# Substitutions in a minibinder against an Actinomycetes Dabb family protein

The binder covered a surface of its target, a Dabb family protein from Actinomycetes, where a helical stretch lay beside strands. Valines and tryptophans formed a hydrophobic patch there, bordered by acidic side chains and exposed backbone. All structures and binding effects described here were computed, and experiments might show otherwise.

Target sequence: MITHVWSMTFTDASTPEQREALVAAMADLPNQIDGVASFRSGQDLGLNPGNAEVGIVAEFADEQAWRSYLEAPAHVAFVDDHVTPLCASWGAFQLHTA

Starting binder, 82 residues: MTREELIDAIVELFRELAKNEEEKRKAFFRLFLLYDISPSSKEIDGKSVDEVAEYIREVLEEASDEQLLRIYEALKKQRDEQ

Backbone model:
């Protein structure tokens, strides 16, 4: 099992409407992509200053499933339509999990 | 292709795609976000194509051969679709 963790911070120019649209599109990714064993996403709660502003925690059976997710048309569209125009910074890592 | 030839080809494809600020940002995010290389967008905002290309080369030197091949094929497909 592979757990994929991804986070992003919005540009200052982003609007609340654009941020909401990104969050909604992000949450819909597992409905459009096969091979996602679990998927959680949402906005940061703001509990600490300096946190990233949105995140994904997703699980995949193996590396091939994770790479297929990254390359899926819906994921490419999410990146092109929402991340590219709105992202100031992002981070990601992958863990082996049981 | 040798590893260095592959890196050179990727950097050249990026230069070809980065015709304006919008296309530069799009090519940059596709290269890194989709293929498991985690740079900051701070490395592209307000930077010239040459500055970004140099940064991309530095990051690609840390990539696996498999990652380099995936990135190359993806950028080549993007260029061919223009």
């Amino acid at each position: 099992m592979i757990t994929h963790v991804w986070s992003m911070t919005f540009t200052d120019a982003s609007t609340p409407e654009q941020r909401e649209a990104l969050v909604a599109a992000m949450a819909d990714l597992p409905n459009q992509i096969d091979g996602v064993a679990s998927f959680r996403s949402g906005q940061d709660l703001g509990l600490n200053p300096g946190n990233a502003e949105v995140g994904i925690v997703a699980e995949f059976a193996d590396e091939q499933a994770w790479r297929s997710y990254l390359e899926a048309p819906a994921h490419v569209a999410f990146v092109d339509d929402h991340v590219t125009p709105l992202c100031a910074s992002w981070g990601a890592f992958q863990l082996h999990t049981a | 292709m040798t590893r260095e030839e592959l890196i050179d080809a990727i950097v050249e494809l990026f230069r070809e795609l980065a015709k304006n600020e919008e296309e530069k940002r799009k090519a940059f995010f596709r290269l890194f976000l989709l293929y498991d290389i985690s740079p900051s967008s701070k490395e592209i905002d307000g930077k010239s194509v040459d500055e970004v290309a140099e940064y991309i080369r530095e990051v690609l030197e840390e990539a696996s051969d498999e990652q380099l091949l995936r990135i190359y094929e993806a950028l080549k497909k993007q260029r061919d679709e223009q």

The binder's second helix laid F29, F32, L33 and L34 across the patch, which included target V76, V79, V83 and W90. Binder R30 and R70 formed salt bridges with target D80 and E71, respectively, and the loop after the second helix followed the target's strands. Each variant was made from the working design, the best one up to that point.

## K26->H + F29->W

This pair was predicted to diminish binding. In the second helix, F29 had rested against target V83, T84, C87 and W90, while K26 grazed target D80 and T84. The variant could not be placed reliably. A bulkier ring or the lost positive charge could have been responsible, and the starting design was kept.

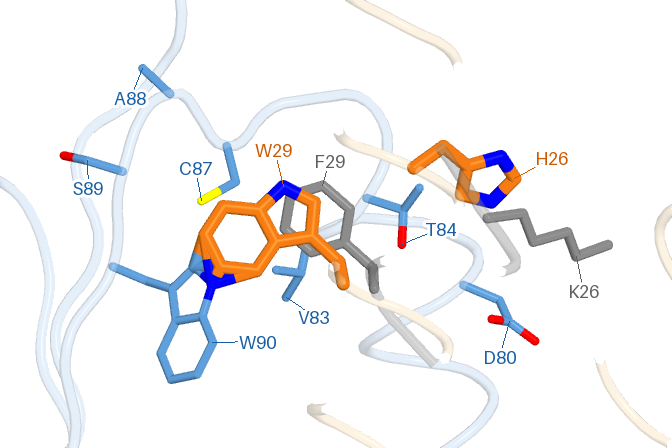
F29->W and K26->H near target D80, V83, T84, C87 and W90, with old side chains gray, new ones orange and target residues blue. These views use one predicted model apiece and draw its polar contacts as dashes; the discussion ignores those that don't recur across predictions.

## F29->A + R30->E

These substitutions were predicted to diminish binding and were dropped. Alanine removed the binder's aromatic ring, and glutamate put a negative charge where R30 had paired with target D80. No dependable pose emerged, and the two effects could not be separated.

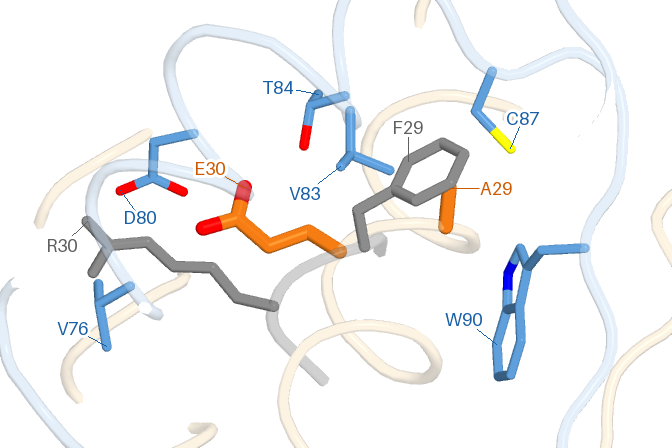
F29->A and R30->E with target D80, V83, T84, C87 and W90.

## L33->F

Predicted binding stayed about the same with L33->F. The leucine, in the second helix, had contacted target W6, V79, V83 and W90. Phenylalanine exchanged target V83 for H75 and kept the rest, apparently an even trade of nonpolar contact. Leucine stayed.

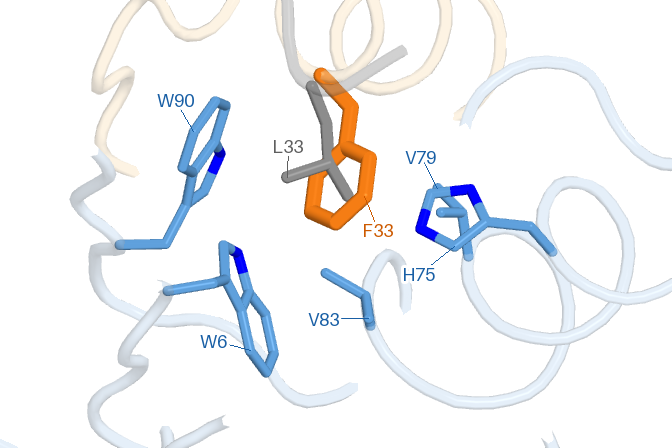
L33->F among target W6, H75, V79, V83 and W90.

## L34->V + I37->G

Together these left predicted binding essentially unchanged, and neither was kept. The shorter valine lost L34's contact with target V76, while glycine brushed target W90 from a loop position that had made no steady contact. Binder P39 and S41 gained backbone hydrogen bonds to target W90 and A88, perhaps offsetting lost packing on target V76, V83 and T84.

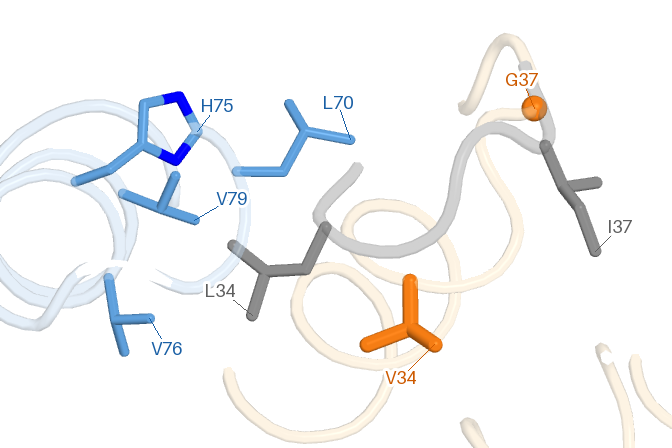
L34->V and I37->G with target L70, H75, V76 and V79.

## F32->M + E61->Q

This variant was predicted to boost binding and became the working design. Methionine lay against target W90, as phenylalanine had, and position 61 in the binder's third helix made no lasting contact in either form. A flexible thioether may have fitted the indole better, but the charge removed at 61 could also have mattered.

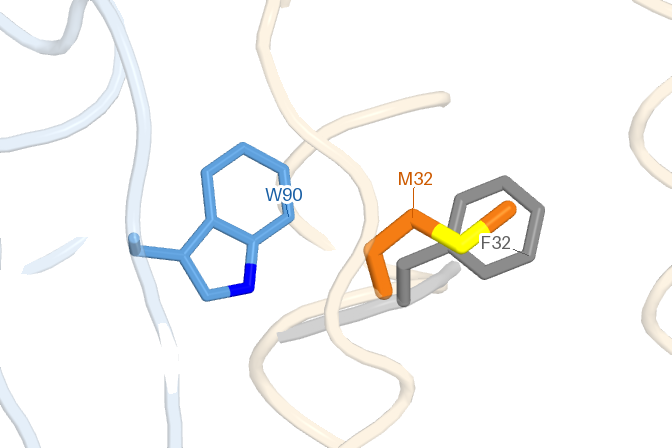
F32->M beside target W90.

## F29->W + R70->W

The two tryptophans were predicted to diminish binding sharply and were discarded. Binder R70, in the fourth helix, had lain against target R67 despite their like charges, and F29 had occupied the hydrophobic patch. The new complex was too uncertain to interpret. Both variants containing W29 had now fared poorly, suggesting limited room there, although neither isolated that substitution.

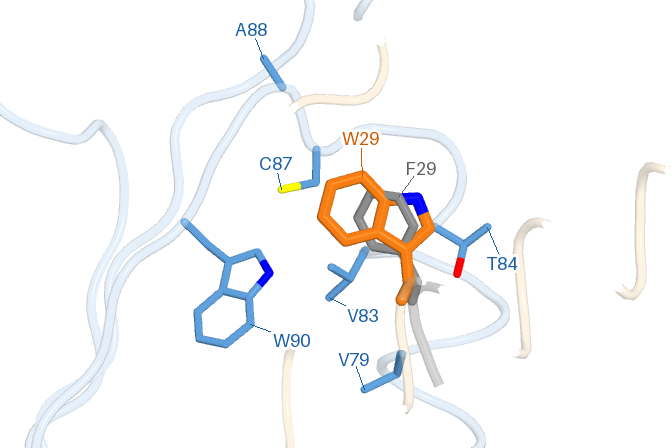
F29->W with target V79, V83, T84, C87, A88 and W90.

## S64->D

S64->D was predicted to boost binding and was carried forward. Neither serine nor aspartate made steady contact from this binder loop, so the interface did not explain the gain. Aspartate often stabilizes the start of a helix, and might have done so for the fourth helix here.

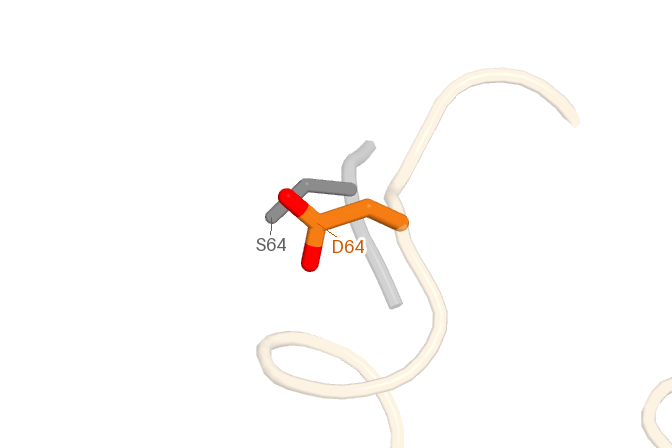
S64->D, with no target residue close enough to be drawn.

## L33->V + D36->N

This combination was predicted to diminish binding greatly and was not adopted. Valine kept contact with target V79 and W90 but no longer reached V83. In the binder loop, D36 had leaned on target W66, whereas asparagine only skimmed target A92 and Q94. Binder L34 and Y35 lost their packing, and P39 lost its backbone bond to target A92. New contacts with target W90 and A88 evidently did not compensate.

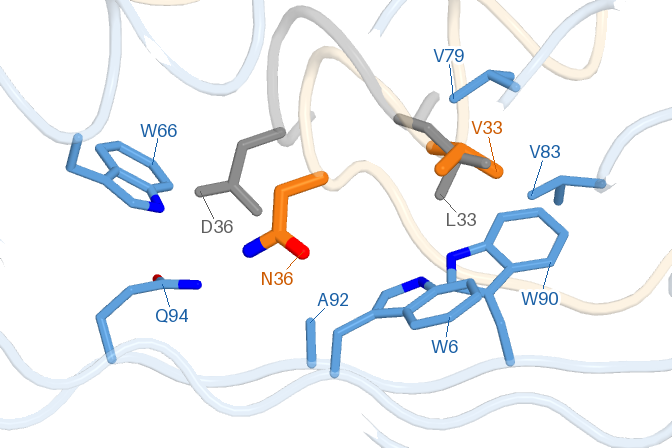
L33->V and D36->N with target W66, V79, V83, W90, A92 and Q94.

## P39->Y

Tyrosine at this loop position was predicted to diminish binding substantially, so proline stayed. P39 had shared a backbone hydrogen bond with target A92, whereas tyrosine bonded to target W90 and lay against it. Binder D36 and S41 gained hydrogen bonds, but M32, Y35 and S41 lost packing on target W90, E71 and S89, respectively. The loop seemed to have shifted into a less favorable alignment.

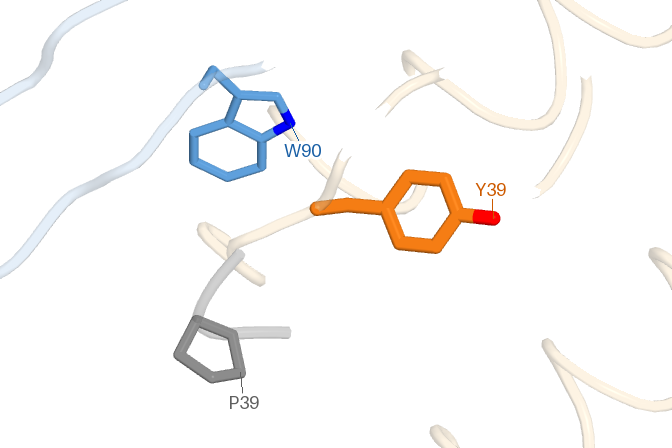
P39->Y beside target W90, with the old binder laid onto the new pose.

## N20->D + Q67->T

The pair was predicted to boost binding, and both substitutions entered the working design. Binder loop position 20 had no steady target contact before or after. In the fourth helix, T67 lightly touched target R67, where glutamine had made no stable contact. So small a difference did not explain the gain or show which substitution supplied it.

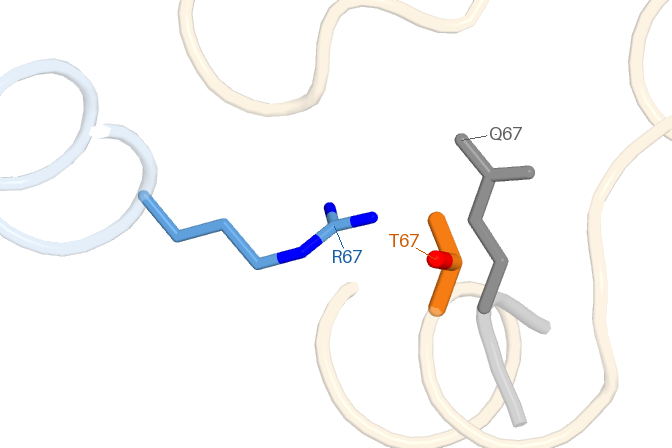
Binder Q67->T near target R67.

## L34->I + E43->Q

These changes were predicted to diminish binding and were set aside. Isoleucine kept L34's contact with target V76 and added target E71 and V79, while binder loop residue 43 grazed target A88 in both forms. The contacts gave no clear reason for the loss, though a beta-branched side chain may have suited the second helix less well.

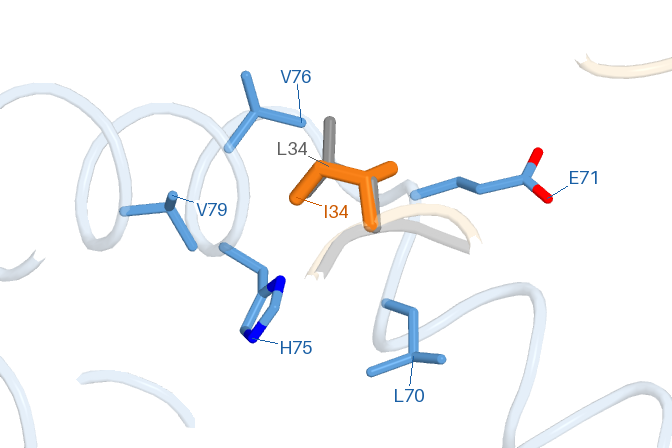
L34->I among target L70, E71, H75, V76 and V79.

## K26->D

On its own, K26->D was predicted to diminish binding severely. The lysine had only brushed target D80 and T84, yet the variant had no trustworthy bound position. Repulsion between the new carboxylate and target D80 was one plausible cause, and loss of the positive charge another. Lysine was retained.

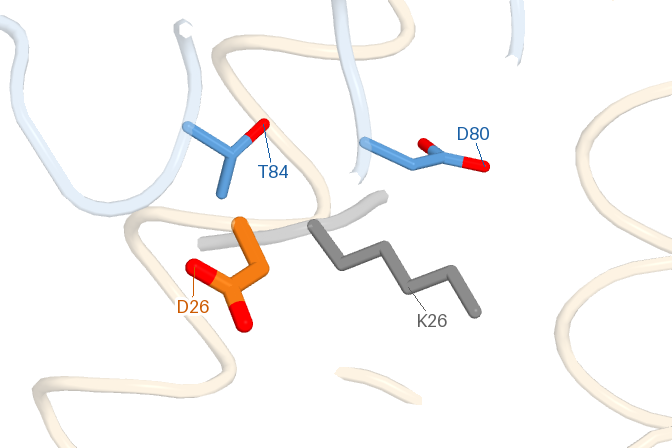
K26->D near target D80 and T84.

## K26->N + R30->H

This double substitution was predicted to diminish binding markedly and was dropped. It replaced the binder's positive side chains near target D80, including the salt-bridging R30, with shorter, largely neutral ones. No reliable pose was found, so weakened attraction to target D80 remained an inference.

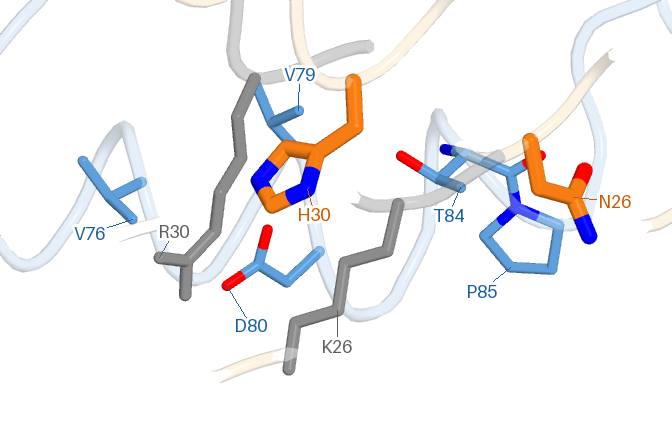
K26->N and R30->H with target V76, V79, D80, T84 and P85.

## K26->L

Leucine at 26 was predicted to diminish binding strongly and was not kept. The binder's placement was again unresolved. Because leucine is uncharged and favors helices, repulsion could not account for all the losses at this position. The likelier common cause was removal of lysine's positive charge near target D80.

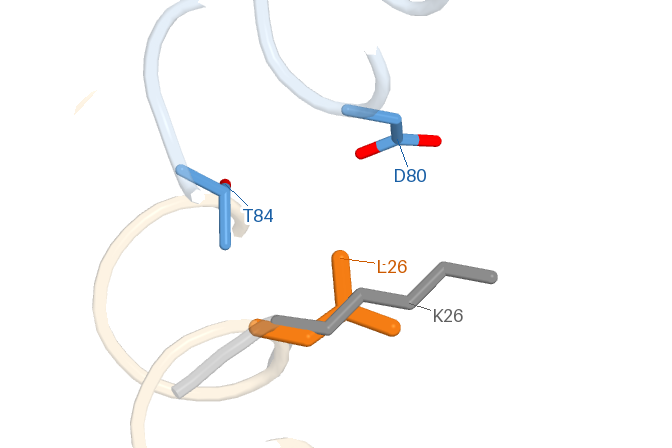
K26->L beside target D80 and T84.

## P39->M

P39->M was predicted to diminish binding by a wide margin, and the working design stood. As with tyrosine, the backbone hydrogen bond moved from target A92 to W90, the new side chain settled on target W90, and binder M32, Y35 and S41 lost packing. Similar results from such different side chains suggested that proline's compact, rigid ring helped align the loop.

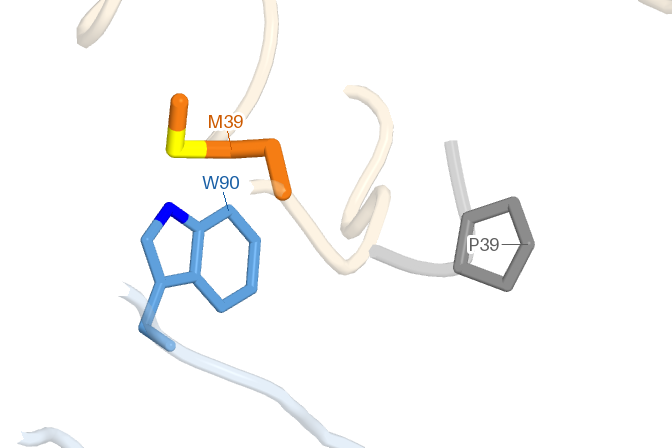
P39->M near target W90, with the old binder superimposed on the new pose.

## K26->Q + R30->I

The combination was predicted to diminish binding steeply and was discarded. Neither glutamine nor isoleucine could supply a positive charge to replace R30's salt bridge with target D80. The complex could not be modelled with confidence, as with every earlier change at these binder positions.

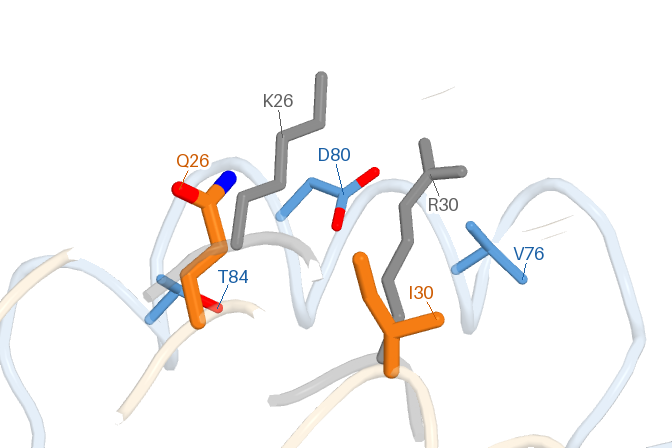
K26->Q and R30->I with target V76, D80 and T84.

## R30->A

Alanine at 30 was predicted to diminish binding drastically, so arginine stayed. The substitution removed the group that paired with target D80, and no credible pose remained. This variant isolated position 30, indicating that binder K26 could not cover for the missing arginine.

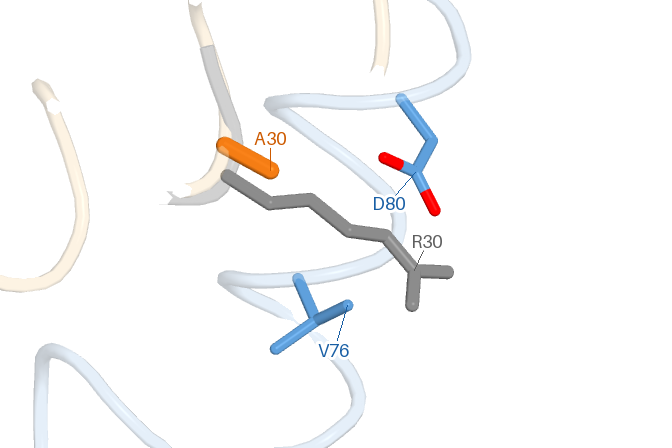
R30->A near target V76 and D80.

## D36->N

Made alone, D36->N was predicted to boost binding and was adopted. Asparagine kept the loop's contact with target W66 and added a hydrogen bond to target Q94. A neutral amide, able to donate as well as accept hydrogen bonds, may have suited this partly aromatic site better than a carboxylate. That pointed to valine as the likely liability in L33->V + D36->N, although the working design had changed in between.

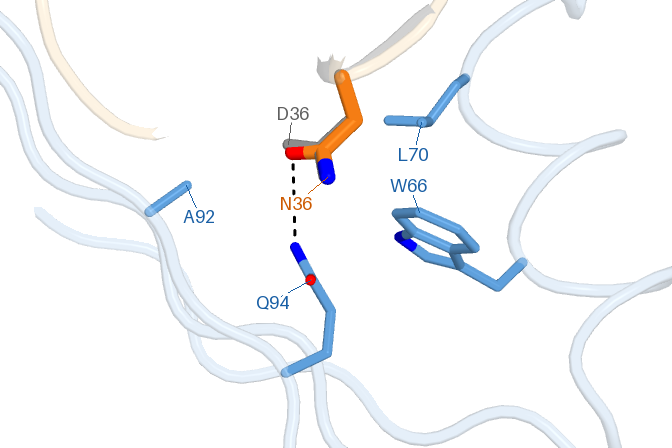
D36->N with target W66, L70, A92 and Q94.

## The final design

The best design combined N20->D + F32->M + D36->N + E61->Q + S64->D + Q67->T. Together, these were predicted to boost binding greatly over the start, and the interface was modelled with confidence.

Final sequence: MTREELIDAIVELFRELAKDEEEKRKAFFRLMLLYNISPSSKEIDGKSVDEVAEYIREVLQEADDETLLRIYEALKKQRDEQ

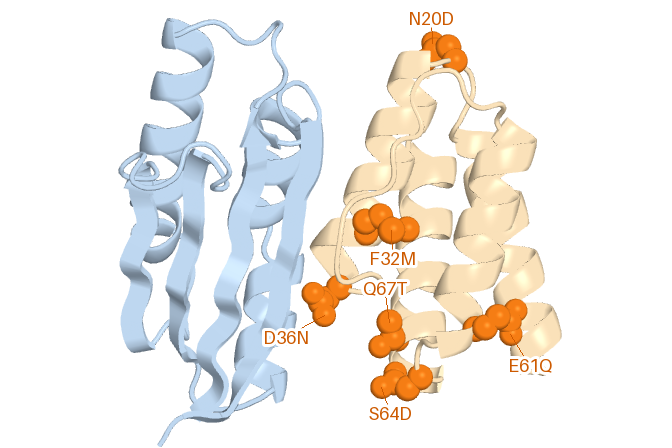
The final complex, with the target pale blue, the binder pale orange and side chains that differ from the start as orange spheres.

## What this target wants from a binder

The predictions favored a helix carrying nonpolar side chains across target V76, V79, V83 and W90: phenylalanine at binder position 29, methionine at 32, and leucines at 33 and 34, with phenylalanine tolerated at 33. They strongly favored keeping binder K26 and R30, both positive, near target D80. Binder R25 bonded to the backbone of target T84 and C87, and binder Y35 and R70 met target E71, though none of these was tested alone.

In the binder loop, the predictions favored a neutral amide at 36 beside target W66 and Q94, and proline at 39 bonded to target A92, with S41 bonding to the backbone of target W90. Away from the interface, they favored aspartate at 64.

The clearest things to avoid were removing the positive charge at 26 or 30 and putting a large side chain at 39. Tryptophan or alanine at 29, valine at 33 and isoleucine at 34 also appeared unfavorable, but that evidence came only from paired substitutions.